Client: The target is bacterial ribosome-binding factor A. Where does the nanobody sit on it?

Target sequence: MNGCSRVKRVGSLLRREISLVLRDRVKDPRVREVVVTGVDVSEDLRYARAYVSVMGSPQEQRDAIEGLNRASRFIRAELGRRLRIRRIPEIAFLRDTSFEYGAYIEELLRRVRGGG

Starting nanobody: DVQLVESGGGLVQPGGSLRLSCAASGFTSSDGAMGWFRQAPGKEREFIGAIRLSSGTTYYAVSEKGRFTISRDNSKNTLYLQMNSLRPEDTAVYYCAAQTRFNPYTGNAERYFYWGQGTLVTVSS

In silico complex, binder last:
């Protein structure tokens, strides 16, 4: 099995499905306004890192991330009901820090060039 | 079951050269990246550079001025760091790290799932 294809496919699926769970099952407005910008999964599909964009002050951003991580087991359980796969990765939520590293626009240009 | 093992560290004189190796086992992702970080005593971990596995494209920290070169032996799943013109400020533990899916922010350590134990490089007279 091509590990690259499977890891990429599962990451894309989780990005979509986590976004839906956050909208459908999480009622806190501060957490519901986050945007899942990407999901990276480990090679063995046991762990996932979900990157989120959070609007607000630095404290509000930290609070949202902490809230998401406190809800991580609940979110994983909801994904298990939706996806019918044998293993849902354990999920850690992290703030998307792309702008702080200053390369987001350059990546968008590279993705268009690479056909991605 | 993914393991990254660095080797090649040691004591070297200022102005000298050293090549570090990172052997990867259990890592089969072809659309990821491998990179080098370092951490000097009492300092924050610092990105050196990375290579995207699918394209061979290399990325270097802005602070690196061409003294370090990253390369990869695809047939052996081994990453290299060639370090030239070494200075005492290069003294650090050097870490190999891997992303399972390429992320363009190659210097963001949180984007690397796997890390080696590190190999010590000491640059001293």
């Amino acid at each position: 099995m091509n590990g690259c294809s499977r890891v990429k496919r599962v990451g894309s699926l989780l990005r979509r499905e986590i976004s839906l769970v956050l909208r459908d099952r999480v009622k806190d407005p501060r957490v519901r306004e986050v945007v899942v910008t990407g999901v990276d999964v480990s090679e063995d599909l046991r762990y996932a890192r979900a990157y989120v964009s959070v609007m607000g002050s630095p404290q509000e951003q930290r609070d949202a991330i902490e809230g998401l991580n406190r809800a991580s087991r609940f979110i994983r359980a909801e994904l298990g009901r939706r996806l019918r796969i044998r293993r849902i990765p354990e999920i850690a939520f992290l703030r998307d820090t792309s702008f702080e590293y200053g390369a987001y626009i350059e990546e968008l240009l590279r993705r268009v060039r690479g056909g991605g | 079951d993914v393991q990254l093992v660095e080797s090649g560290g040691g004591l070297v004189q200022p102005g000298g050269s050293l090549r570090l190796s990172c052997a990867a086992s259990g890592f089969t992702s072809s659309d990821g990246a491998m990179g080098w970080f370092r951490q000097a005593p009492g300092k924050e971990r610092e990105f050196i550079g990375a290579i995207r596995l699918s394209s061979g494209t290399t990325y270097y920290a802005v602070s690196e001025k061409g003294r370090f070169t990253i390369s990869r032996d695809n047939s052996k799943n081994t990453l290299y760091l060639q370090m030239n013109s070494l200075r005492p400020e290069d003294t650090a533990v050097y870490y190999c790290a891997a992303q399972t899916r390429f992320n363009p922010y190659t210097g963001n350590a949180e984007r690397y799932f796997y890390w080696g134990q590190g190999t010590l490089v000491t640059v001293s007279s």

Consultant: Mainly through CDR3, it covers the target's strands around Asp40, Val41 and Tyr51, the loop carrying Glu43, and neighboring helices. Numbering runs sequentially along each chain, not by an antibody scheme. None of these binders has been made or assayed, so structures and outcomes alike are predictions.

Client: Each step mutates the template, meaning the best design so far. What does F113E do?

Consultant: Binder Phe113 rests against the target's Asp40, Val41, Ser42, Tyr47, Ala48 and Arg49. The mutation is predicted to destabilize the complex. No reliable pose emerges, but glutamate probably sacrifices the ring's packing while bringing negative charge near Asp40.

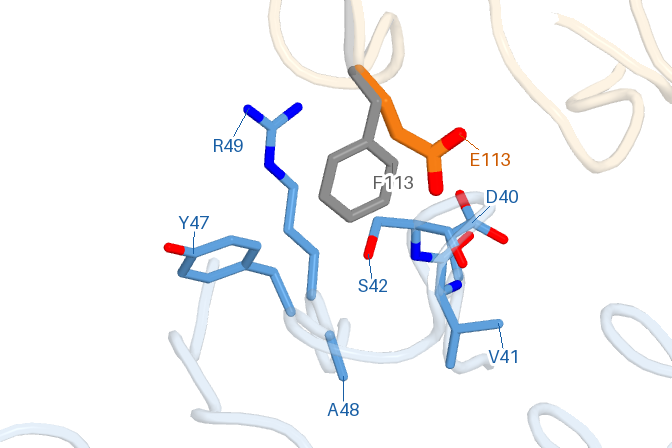
F113E is overlaid on the template's pose, with the old side chain gray, the new one orange and target residues, including Asp40 and Tyr47, blue. Dashes in these pictures mark polar contacts in a single prediction; the text goes by what most predictions agree on, which may be fewer bonds.

Client: And T100S?

Consultant: Binder Thr100 hydrogen-bonds to the backbone of target Val41 and touches Ser42 and Glu43. Serine comes out behind in the prediction, with its placement uncertain. It keeps a hydroxyl, so threonine's methyl may supply packing or orient that bond.

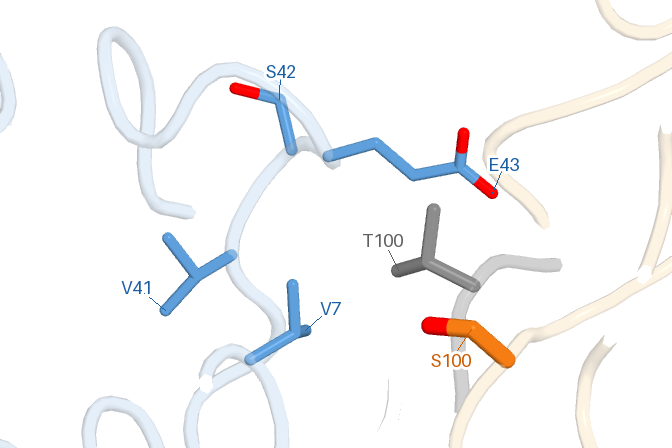
T100S is shown with target Val41, Ser42 and Glu43.

Client: What about R111V?

Consultant: Binder Arg111 forms a salt bridge with target Asp40 and lies against Tyr51. Valine is computed to be unfavorable. Its contacts are unresolved, but a short, neutral side chain cannot make that bridge, which likely explains the loss.

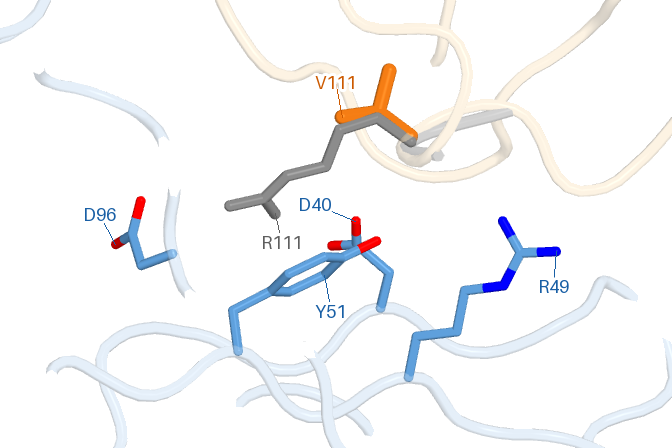
R111V is overlaid on the template's pose beside target Asp40 and Tyr51.

Client: How does F113W fare?

Consultant: It replaces the same phenylalanine, on the target patch around Val41 and Tyr47. The modelled interface improves, and this becomes the template. Tryptophan touches the same residues, perhaps covering them more fully with its larger ring.

Elsewhere, binder Val62 reaches target Leu109 and Val112, and binder Arg101 hydrogen-bonds to target Ser12. In exchange, binder Thr100 loses target Glu43, and binder Glu110 loses target Arg49 and Leu94.

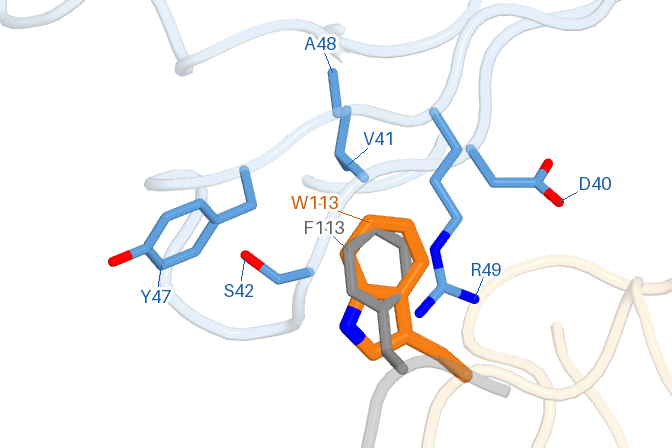
F113W is shown against target Asp40, Val41, Tyr47 and Arg49.

Client: With tryptophan carried forward, what does Y112Q do?

Consultant: Binder Tyr112 now only grazes target Arg49. Glutamine is predicted to impair binding severely, leaving no dependable pose. That faint contact doesn't explain the result; the ring may help support CDR3's shape.

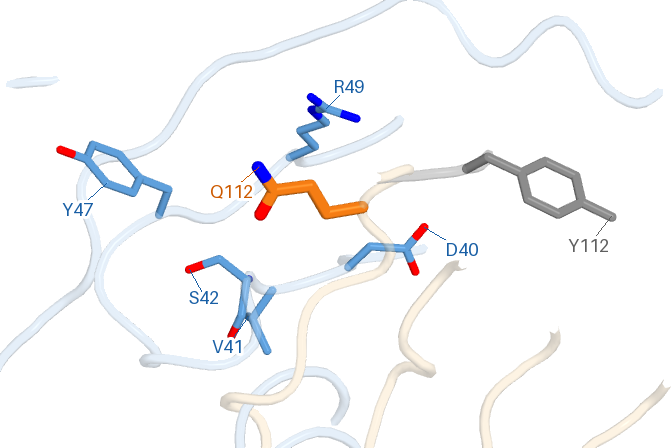
Y112Q is overlaid on the template's pose near target Tyr47 and Arg49.

Client: And G107D?

Consultant: The backbone of binder Gly107 hydrogen-bonds to target Tyr101. Aspartate comes out far behind in the prediction and cannot be placed with confidence. A short, charged side chain may be costly to bury beside the target's aromatic Tyr101 and nonpolar Ile105.

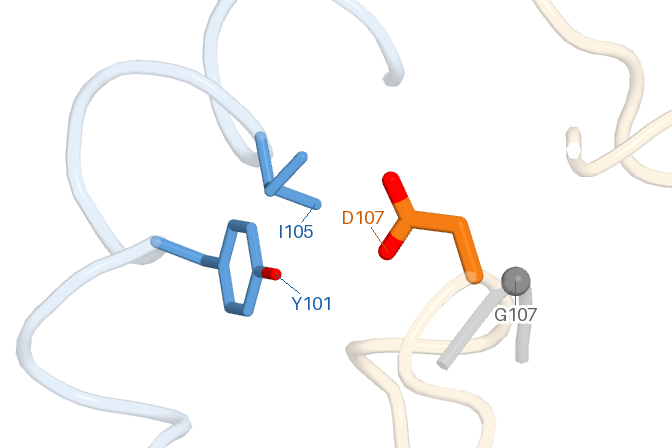
G107D is shown beside target Tyr101 and Ile105.

Client: What happens with Y114N?

Consultant: Binder Tyr114 leans on target Glu43 and hydrogen-bonds to its backbone. The modelled interface deteriorates sharply. The new geometry is uncertain, but asparagine, though able to hydrogen-bond, is probably too short to reproduce tyrosine's reach and packing.

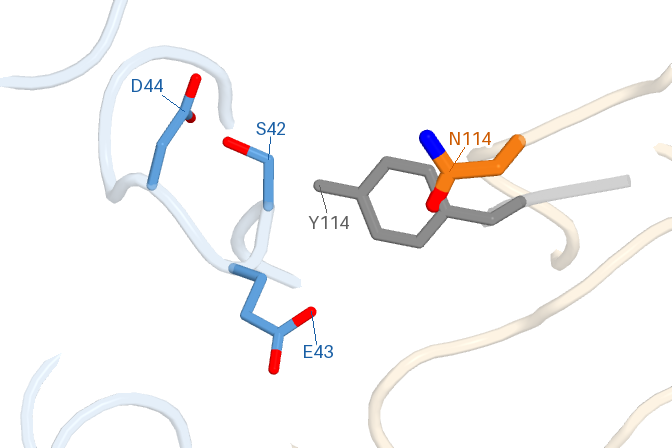
Y114N is shown with target Ser42, Glu43 and Asp44.

Client: How about R111Y?

Consultant: This replaces the binder arginine that pairs with target Asp40 and touches Tyr51. It is computed to be highly unfavorable, with no trustworthy pose. Tyrosine offers bulk and a hydroxyl, but these apparently cannot stand in for a flexible, positively charged side chain.

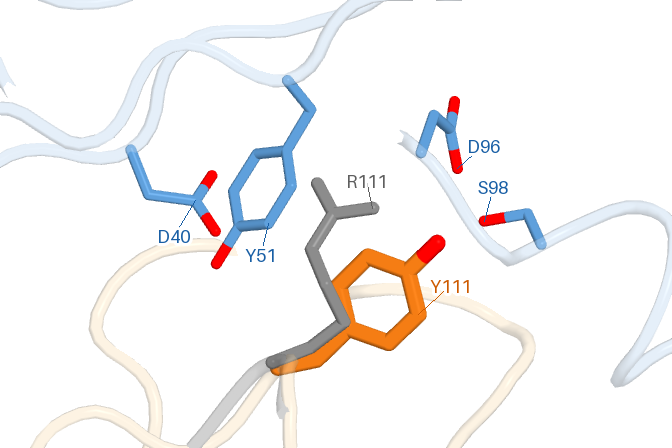
R111Y is overlaid on the template's pose near target Asp40 and Tyr51.

Client: And W113N?

Consultant: Binder Trp113 spans the target from Asp40 to Ser42 and from Tyr47 to Arg49. Asparagine is predicted to destabilize the complex greatly, and its contacts remain unclear. Since it is neutral, losing the broad aromatic surface seems damaging even without charge repulsion.

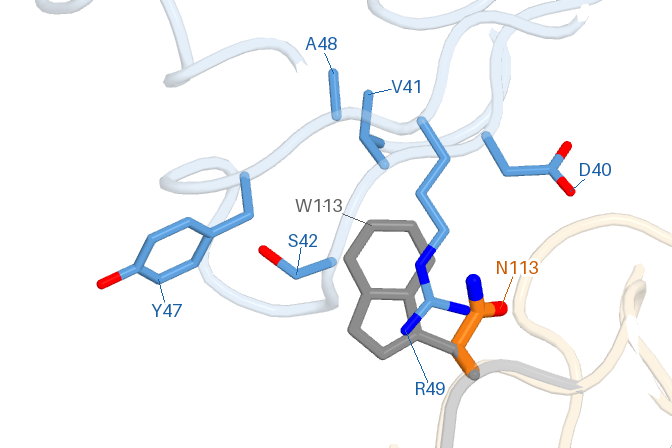
W113N is overlaid on the template's pose against target Val41, Tyr47 and Arg49.

Client: What does the Y114S step give?

Consultant: It removes the binder tyrosine that lies along target Glu43 and bonds to its backbone. Serine falls far behind in the prediction, without a settled pose. Together with asparagine, it suggests that a polar group needs the ring to carry it to the target loop.

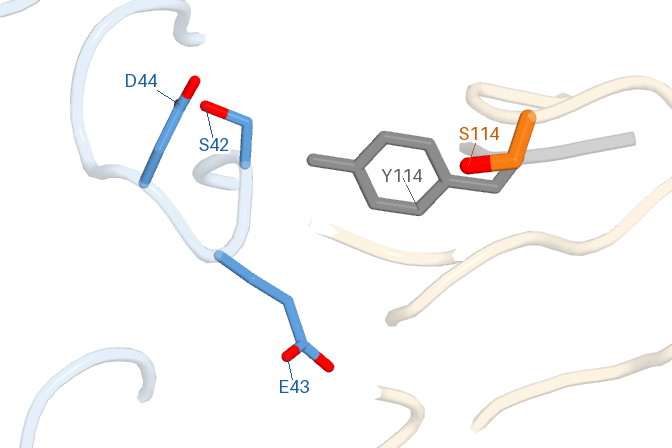
Y114S is shown beside target Ser42, Glu43 and Asp44.

Client: In CDR1, what about F27S?

Consultant: Binder Phe27 makes only glancing contact with target Glu43. The mutation is predicted to impair binding heavily, and no convincing arrangement emerges. Direct contacts don't account for this. Phenylalanine here often tucks into the nanobody itself, so it may position binder Thr28 and Ser29, which hydrogen-bond to Glu43.

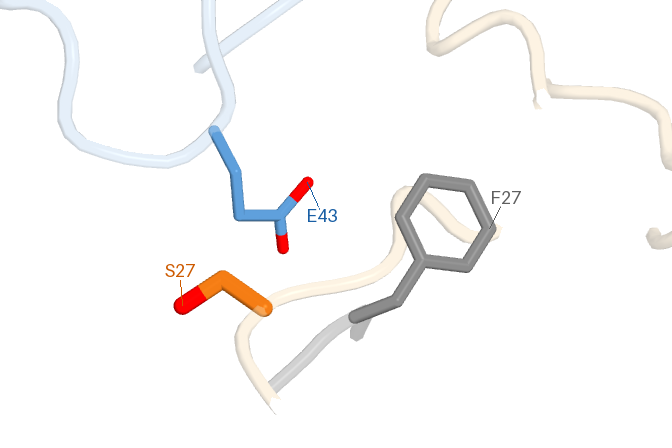
F27S is overlaid on the template's pose near target Glu43.

Client: And D31M?

Consultant: Binder Asp31 just brushes target Cys4, Ser5 and Lys8. With methionine the modelled interface deteriorates badly, and the pose is in doubt. Such light contacts offer little explanation, though aspartate's charge may complement this lysine- and arginine-rich stretch of the target.

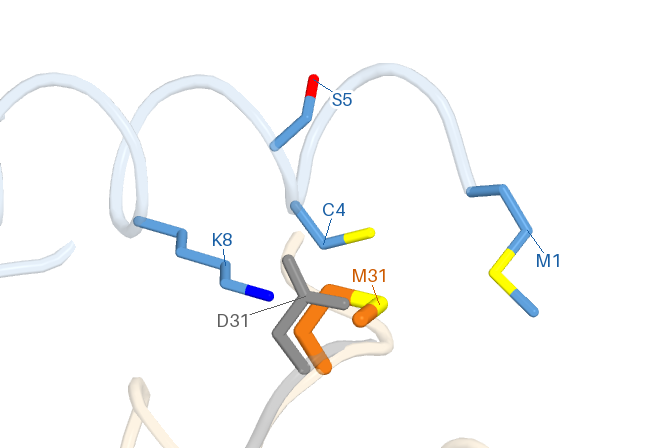
D31M is overlaid on the template's pose beside target Cys4, Ser5 and Lys8.

Client: What does E110Q do?

Consultant: Binder Glu110 hydrogen-bonds through its backbone to target Tyr51, touches and bonds to Thr97, and sits near the likewise negative Asp96. Glutamine is predicted to stabilize the complex greatly, and it joins Trp113 in the template.

It keeps the Tyr51 and Thr97 contacts, adds packing against Tyr51, and hydrogen-bonds to the target backbone at Arg95 and Thr97, while binder Val62 loses target Val112. The likely reason for the gain is that an amide of nearly the same shape removes the repulsion and can donate hydrogen bonds, which a charged carboxylate cannot.

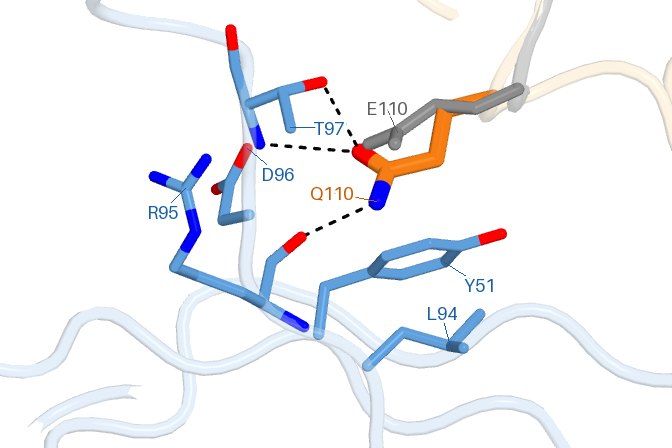
E110Q is shown with target Tyr51, Arg95, Asp96 and Thr97.

Client: On that template, how does G107W fare?

Consultant: Binder Gly107 still has its backbone bond to target Tyr101. Tryptophan comes out about level in the prediction, so the template keeps glycine. The ring trades that bond for packing against target Tyr101 and Ile105, and the pose shifts. Binder Asn108 gains a hydrogen bond to target Ser98, while binder Tyr105 leaves target Tyr101 and Gly102. Gains and losses seem to cancel, which suggests that aspartate's problem here is chemistry more than size.

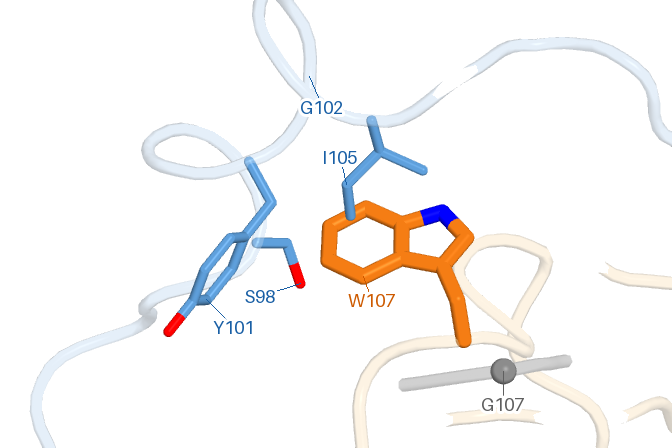
G107W is shown beside target Ser98, Tyr101, Gly102 and Ile105.

Client: And R111L?

Consultant: Binder Arg111 still bridges to target Asp40 and rests on Tyr51. Leucine is computed to be strongly unfavorable, and its placement is unreliable. Valine, tyrosine and leucine differ in shape but all lack positive charge, pointing to the salt bridge as the probable requirement.

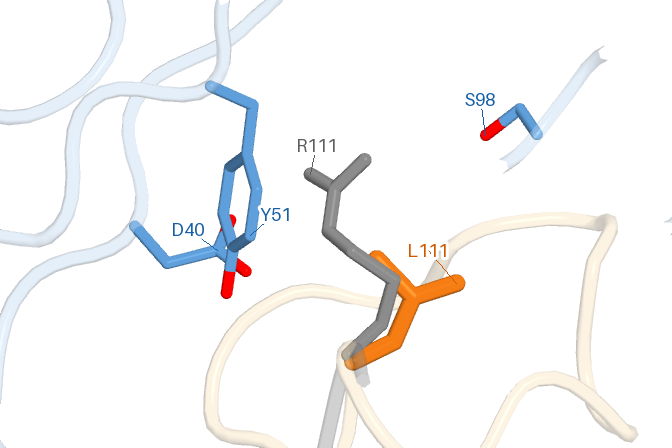
R111L is overlaid on the template's pose near target Asp40, Tyr51 and Ser98.

Client: What about R101H?

Consultant: Binder Arg101 lies against target Lys8 and hydrogen-bonds to Ser12. Histidine is predicted to improve binding and enters the template. It exchanges those contacts for packing against target Val7, Asp40 and Val41, with hydrogen bonds to the backbones of Val7 and Val41. Binder Asp31 also settles against target Lys8. The compact ring probably fits better between helix and strand, and removing a positive charge beside Lys8 may help.

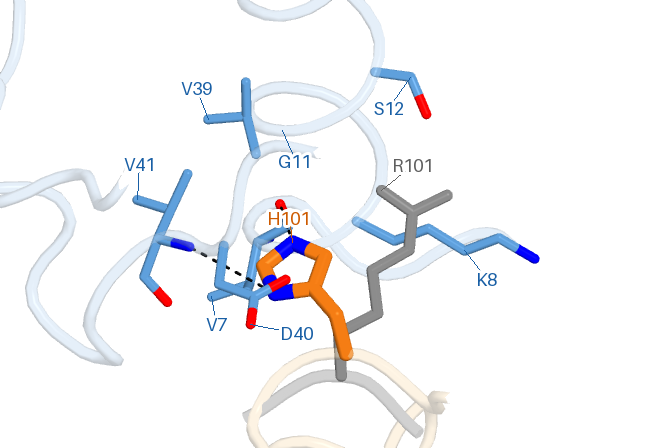
R101H is shown with target Val7, Lys8, Ser12, Asp40 and Val41.

Client: Which design is best overall?

Consultant: The one carrying F113W+E110Q+R101H. It comes out far ahead of the start in the prediction, with a confidently modelled interface.

Final nanobody: DVQLVESGGGLVQPGGSLRLSCAASGFTSSDGAMGWFRQAPGKEREFIGAIRLSSGTTYYAVSEKGRFTISRDNSKNTLYLQMNSLRPEDTAVYYCAAQTHFNPYTGNAQRYWYWGQGTLVTVSS

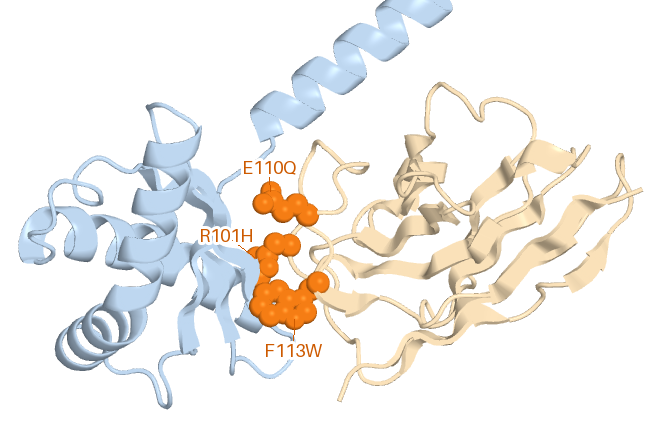
The whole final complex is shown with the target pale blue, the binder pale orange and the side chains changed by F113W+E110Q+R101H as orange spheres.

Client: So what does this target want from a binder?

Consultant: The predictions favor a broad aromatic at binder position 113, preferably tryptophan, over the target's strands, and arginine at 111 opposite target Asp40. They also favor side chains that hydrogen-bond to the target's backbone: binder Thr100 to Val41, His101 to Val7 and Val41, Gln110 to Arg95 and Thr97, and Tyr114 to Glu43. Around these, binder Thr28 and Ser29 hold target Glu43, while binder Tyr105 and Asn108 meet target Tyr101, though no mutation probes those binder positions.

They disfavor acidic side chains at binder positions 107, 110 and 113, neutral replacements at 111, and small polar residues in place of the rings at 113 and 114. They also favor keeping binder Phe27, Asp31 and Tyr112, since even a residue that scarcely meets the target can be costly to replace.